# Fitting a nanobody to an aromatic, charged site on a DUF309 protein

A surface that mixes aromatic rings with positive charges poses a double problem: a binder must shield the rings from water while leaving the charges either solvated or paired. The target here, a bacterial protein containing DUF309, presented such a surface, with phenylalanine, tryptophan and tyrosine set among arginines and lysines. All structures and binding outcomes below were predictions from modeled interfaces, not measurements.

Target sequence: MNEQKHAEFLEEFIECLNSKRYYDAHEALEHIWFPRRFEDSDEIRLLKGFINASVSFELEMKGREESSKKVWKNYIKYRQLLYKVDSPHLNMYHSIARYIDSVKI

Starting nanobody: QVQLQESGGGLVQAGGSLRLSCAASERGVFTNDAGWYRQAPGKEREFVATIEGDGTTYYADSVKGRFTISRDNAKNTVYLQMNSLKPEDTAVYYCAALGDEGGIERAYWGQGTQVTVSS

The predicted pose of the binder on its target:
């Protein structure tokens, strides 16, 4: 996947989050994560964290609070990678993390 | 540390079969996504097959119908059954797994096993 398509999926994720379309949000990031999931990359792991956050929001909207809490704990663990990632998309990742944290807390 | 070790490679005639095994040093490593990749001399590493945590499988077009990935969690092992082998399948085959380390998925890779298909 080239960097242009990578950025387009990140923008789609952000748009979906802003619209509270959390199922669509997780699908947008899965287009980046799924083909690259076996890479030894903190960036790809961070994207898995963001996927978990959107899934947590979707589960909460569906009233599945225990599952939502479990998935949120996973996001919190992955979020720690934000300060290790080196990427041309780093500013977007910081913005995404700030948004996600503001919604839940 | 999770360690993956491939075995079952070797020299085989075209049209033949081999079964590769990938054993993990710790339990639970293969309960999530796992896969096989290969790298021929002078070429980039390429996708061969994956098996997801739910058992769903995916294959590269070049091996579909000839190769089968499977998993035995009791034996902590993932397999690649390779049938109707072609010289083009000659490569080092690597297994990979998504393991859990401190609550974060990490990719683990084996050292590789050589498969050579003679015409």
């Amino acid at each position: 996947m080239n960097e242009q398509k990578h950025a387009e999926f990140l923008e789609e994720f952000i748009e979906c989050l802003n619209s509270k379309r959390y199922y669509d949000a997780h699908e947008a990031l899965e287009h980046i994560w799924f083909p690259r999931r076996f890479e030894d990359s903190d960036e790809i792991r961070l994207l898995k964290g963001f996927i978990n956050a959107s899934v947590s929001f979707e589960l909460e909207m569906k009233g599945r609070e225990e599952s939502s809490k479990k998935v949120w704990k996973n996001y919190i663990k992955y979020r720690q990678l934000l300060y290790k990632v080196d990427s041309p998309h780093l500013n977007m990742y910081h913005s995404i993390a700030r948004y996600i944290d503001s919604v839940k807390i | 540390q999770v360690q993956l070790q491939e075995s079952g490679g070797g020299l085989v005639q075209a049209g033949g079969s081999l079964r590769l095994s990938c054993a993990a040093s710790e339990r639970g490593v293969f309960t999530n996504d796992a896969g096989w990749y290969r790298q021929a001399p002078g070429k980039e590493r390429e996708f061969v097959a994956t098996i997801e945590g739910d058992g769903t499988t995916y294959y590269a077009d070049s091996v579909k119908g000839r190769f089968t990935i499977s998993r035995d969690n009791a034996k902590n092992t993932v397999y690649l059954q390779m049938n109707s082998l072609k010289p083009e399948d000659t490569a080092v085959y690597y297994c990979a797994a998504l393991g859990d380390e401190g609550g974060i998925e990490r990719a683990y890779w084996g050292q590789g096993t050589q498969v050579t298909v003679s015409s």

Residues are numbered sequentially along each chain, not by an antibody scheme, and belong to the nanobody unless assigned to the target. Each design was compared with the parent, the best design up to that point.

## The CDR3 edge against the target's helices

The first design carried E105L in CDR3, the third binding loop, where the glutamate made a backbone hydrogen bond to target Y78. Per the model, the swap probably impaired recognition of the target severely. No reliable complex emerged, so there were no new contacts to inspect. Leucine offers the same backbone groups as glutamate, and the old contact did not explain the loss in this parent.

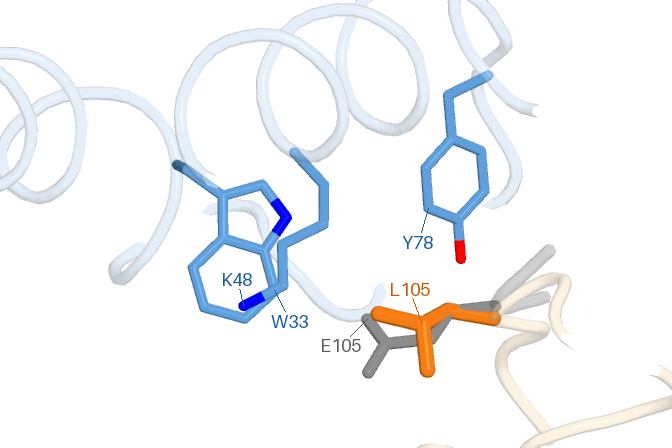
E105L is shown with target W33, K48 and Y78, with the old side chain in gray, the new one in orange and target residues in blue. In every panel, a dashed line is a polar contact in that particular model; the discussion ignores those that don't recur across predictions.

R106Y replaced the neighboring arginine, which formed a salt bridge with target D40 and lay against target R45 despite their like charges. When it was introduced, the predicted complex was far weaker, and the nanobody could not be placed with confidence. Tyrosine removed an attraction along with a repulsion, and in this parent the salt bridge may have mattered more.

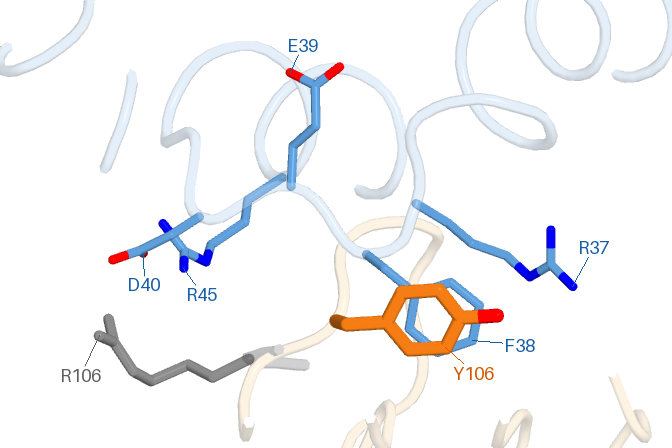
R106Y is shown laid onto the parent's pose, with target R37, F38, E39, D40 and R45.

## The surface around target F34 and F38

A34Y+E52M+A97Y changed all three binding loops. A34 in CDR1 and A97 in CDR3 only grazed target F38, while E52 in CDR2 rested on target F34. The combination appeared to impair predicted binding greatly, and it gave no dependable structure. Two tyrosines in place of small alanines could have crowded the binding surface, but no single swap could be blamed.

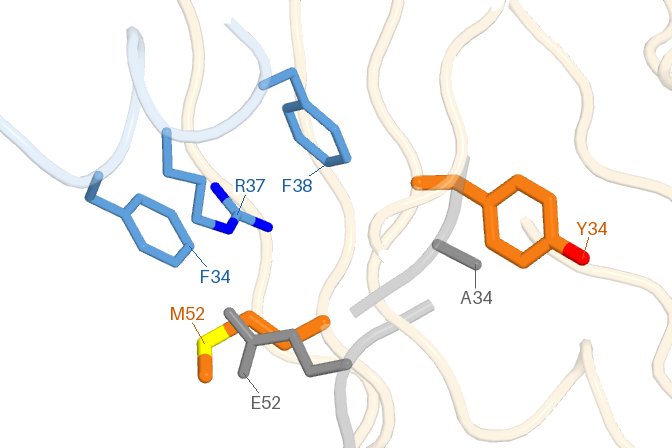
E52M and A34Y are shown with target F34, R37 and F38.

L98H altered a CDR3 leucine that lay against R37 and F38 in a loop of the target. Carrying it, the nanobody was expected to attach far less firmly, and its position on the target became uncertain. Leucine can cover both a phenyl ring and the hydrocarbon stem of an arginine, a job for which the flat, more polar histidine was probably ill suited.

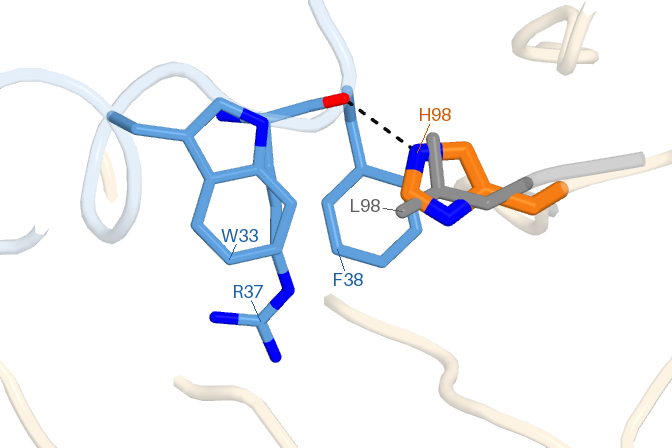
L98H is shown with target W33, R37 and F38.

A107V added two methyl groups to a CDR3 alanine that touched target F38. Of the two, parent and variant, the better predicted binder was the parent by a wide margin. The model found no convincing arrangement for the variant. Valine branches right beside the backbone, and there may have been no room for that bulk so near the target's ring.

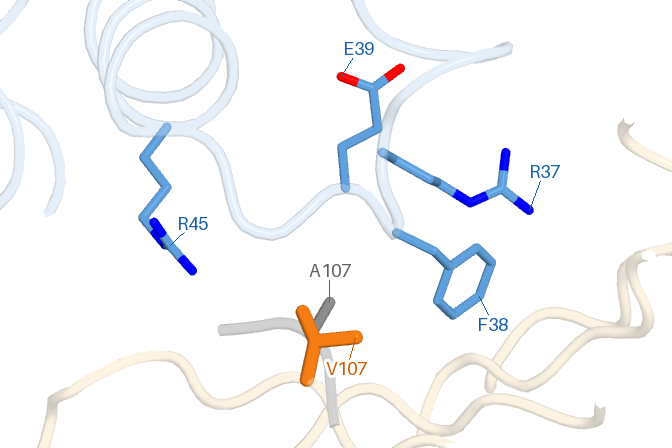
A107V is shown with target R37, F38, E39 and R45.

E52L, made with the starting sequence still as parent, changed only the CDR2 glutamate resting on target F34. Per the model, it probably enhanced recognition of the target, and this design became the parent. L52 kept the contact, presumably giving the ring a nonpolar partner that cost less to remove from water than a carboxylate.

Other contacts adjusted too. T50 in CDR2 traded its packing against target F38 for a hydrogen bond to target R37. D33 in CDR1, already salt-bridged to that arginine, now also packed against it, and E105 settled against target K48.

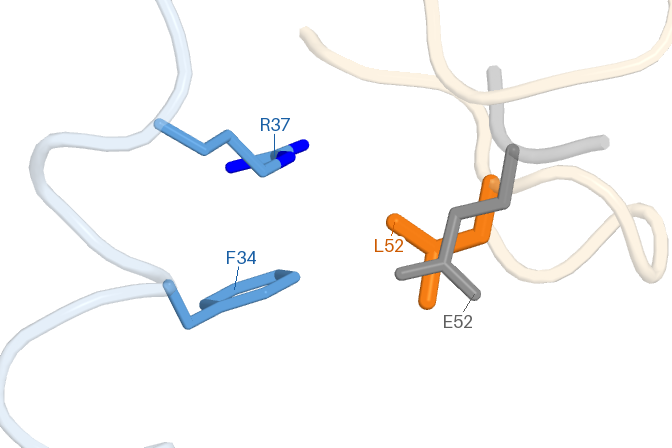
E52L is shown with target F34 and R37.

A34G removed the CDR1 methyl group that brushed target F38. With this swap, the computed complex was much weaker and had no well-defined geometry. So slight a contact hardly accounted for the loss. Glycine makes a backbone more flexible, so the alanine may have served mainly to hold the nanobody's own structure in place.

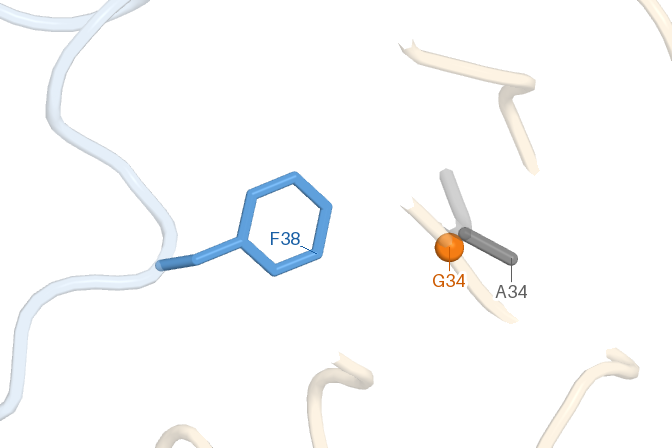
A34G is shown with target F38.

## The flanks of the interface

E105L was next made in the parent carrying L52. Here the glutamate lay against target K48 and formed a salt bridge with it, besides making the backbone hydrogen bond to target Y78. The swap appeared to improve predicted binding, and it was carried forward with E52L.

L105 kept the backbone bond but lost the contacts with the lysine, so the contacts offered no clear reason for the gain. The same swap had done badly in a parent that differed only at position 52, a reminder that a predicted effect can depend on the rest of the sequence.

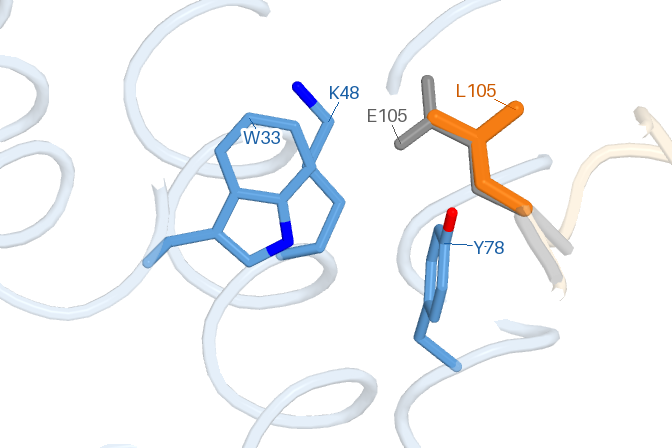
E105L is shown with target W33, K48 and Y78.

T56S trimmed a methyl group from a CDR2 threonine that had no lasting contact with the target. With serine there, the nanobody was predicted to attach much less firmly, and no trustworthy complex was obtained. The interface did not explain this, although the branched threonine might have helped CDR2 keep its shape.

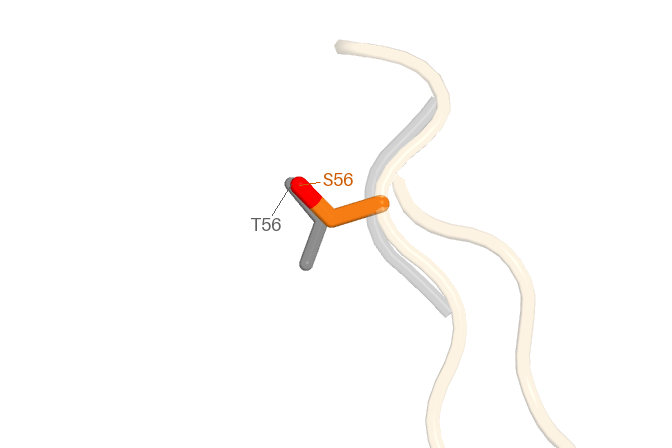
T56S is shown laid onto the parent's pose, with no target residue close enough to be drawn.

## CDR3 and its neighbors along the target's loop

L98V shortened the leucine that by now touched target W33, R37 and F38. Between parent and variant, the model strongly preferred the parent as a binder. It left the variant's placement unresolved. Valine is also nonpolar, which suggested that this position needed the reach and shape of leucine as well as its hydrophobicity.

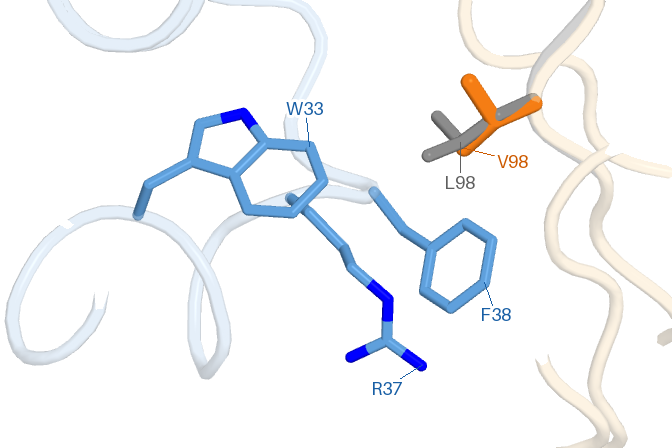
L98V is shown laid onto the parent's pose, with target W33, R37 and F38.

A107G took the side chain off the alanine that sat against target F38. According to the model, this probably enhanced recognition, and it joined E52L+E105L in the parent. G107 only skimmed target F38, while D33 gained packing against that ring. Together with the valine result, this suggested that free space at position 107 let the target's loop seat better.

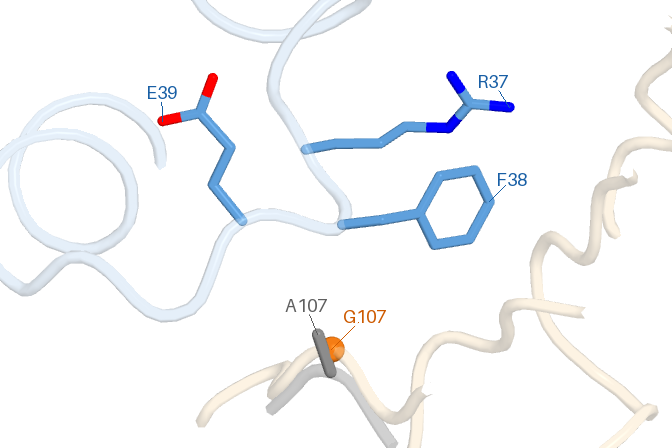
A107G is shown with target R37, F38 and E39.

Y58D+G99Y+R106Y combined one CDR2 swap with two in CDR3. Y58 leaned on target F34, and G99 had no persistent partner. R106 lay against the like-charged target R45, but no longer bridged to target D40. When the three swaps were introduced, the modeled complex was tighter, and all were kept.

Neither D58 nor Y99 held a steady contact, whereas Y106 packed against target R45. An aromatic ring can lie against arginine without repulsion, and with no salt bridge left to lose, R106Y may have cost less than it did earlier. The gain still belonged to the trio, since no design separated them in this parent.

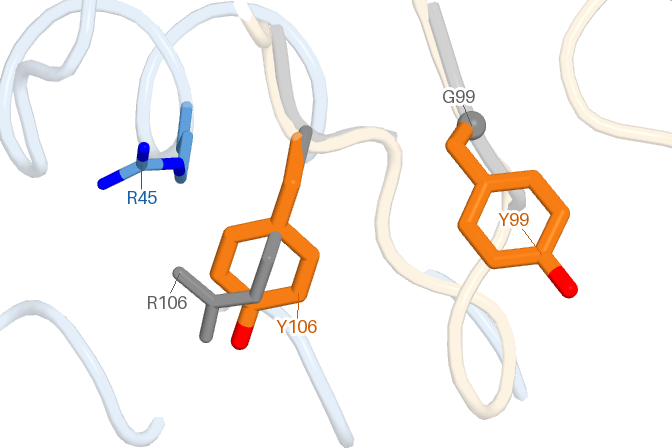
R106Y and G99Y are shown with target R45.

L52E+Y99R+I104L restored the glutamate at a position packed against target F34, replaced a tyrosine that had no regular contact, and reshaped an isoleucine lying on target K77 and Y78. In the model, the set appeared to impair binding, and the parent was retained.

E52 made only glancing contact with target F34, R99 found no steady partner, and L104 kept both of the isoleucine's contacts. T50 lost its hydrogen bond to target R37 and returned to target F38, while L105 picked up target W33. The change at T50 reversed the one seen with E52L, making position 52 a plausible cause, though the other swaps could have contributed.

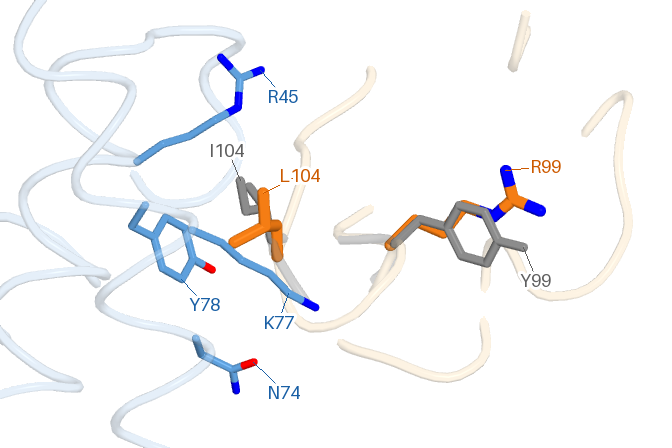
I104L and Y99R are shown with target R45, N74, K77 and Y78.

## The pocket for target F38

L98T put a small, hydroxyl-bearing side chain in place of the leucine spanning target W33, R37 and F38. Carrying it, the nanobody was expected to hold the target far less firmly. It shifted to a different pose, in which T98 made no sustained contact. As with histidine and valine, the likely cost was the loss of a well-fitted nonpolar surface against those target residues.

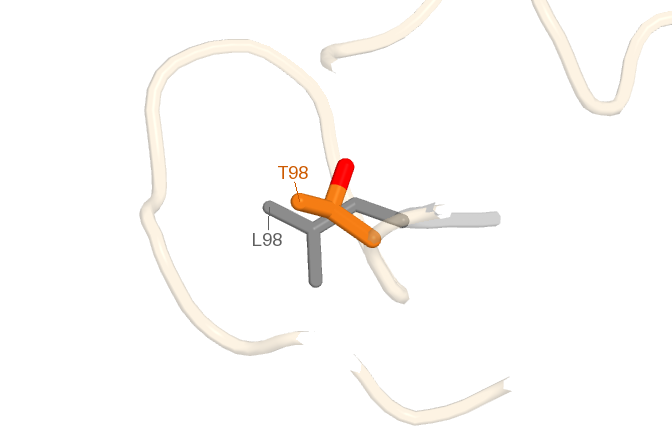
L98T is shown with the parent laid onto the new pose and no target residue close enough to be drawn.

A34V enlarged the CDR1 alanine at the fringe of target F38. Of parent and variant, neither was clearly the better predicted binder, so alanine stayed. V34 touched the ring just as lightly. The position seemed to accept a small nonpolar side chain of either size, although it had not tolerated glycine.

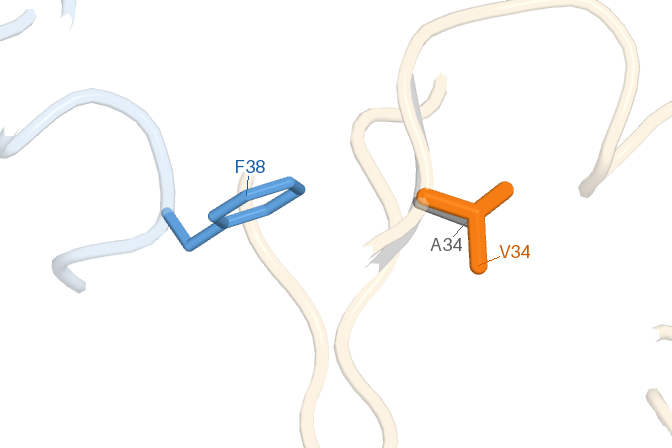
A34V is shown with target F38.

G107M placed a long, flexible side chain where glycine had made faint contact with target F38 and R45. Per the model, it probably impaired recognition severely, and no credible bound arrangement was found. Crowding was again the likely reason, since glycine had outperformed alanine and both larger residues had fared badly.

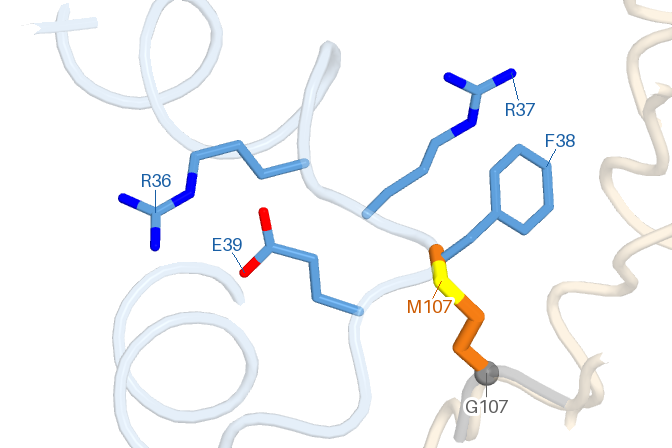
G107M is shown laid onto the parent's pose, with target R36, R37, F38 and E39.

## The whole interface

The best design overall carried E52L+Y58D+G99Y+E105L+R106Y+A107G. It was predicted to bind far better than the starting nanobody, and its interface was modeled with confidence.

Final sequence: QVQLQESGGGLVQAGGSLRLSCAASERGVFTNDAGWYRQAPGKEREFVATILGDGTTDYADSVKGRFTISRDNAKNTVYLQMNSLKPEDTAVYYCAALYDEGGILYGYWGQGTQVTVSS

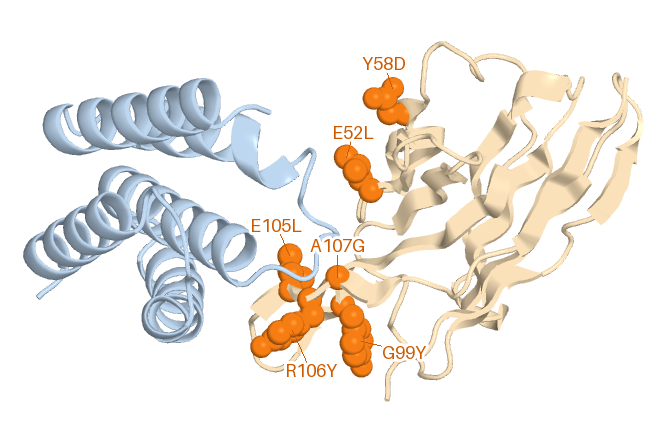
The final complex is shown with the target in pale blue, the nanobody in pale orange and the side chains that differ from the start as orange spheres.

The predictions favored a close fit around target R37 and F38. D33 and T50 met the arginine with a salt bridge and a hydrogen bond, respectively. D33, A96, L98 and the framework residues Y37 and W109 surrounded the phenylalanine, and W109 also hydrogen-bonded to its backbone. Farther along CDR3, I104 lay on target K77 and Y78, while G102 and L105 made backbone hydrogen bonds to those residues. Many of these positions were never varied, so their roles rested on the modeled structure alone.

Among the positions tested, the predictions favored leucine at 98, leucine over glutamate at 52 against target F34, glycine at 107, and alanine or valine at 34. Leucine at 105 and tyrosine at 106 were favored only in later parents, the tyrosine as part of a group. The predictions argued against shorter or more polar residues at 98, bulk at 107, glycine at 34 and serine at 56, even though the last two positions had little or no contact with the target.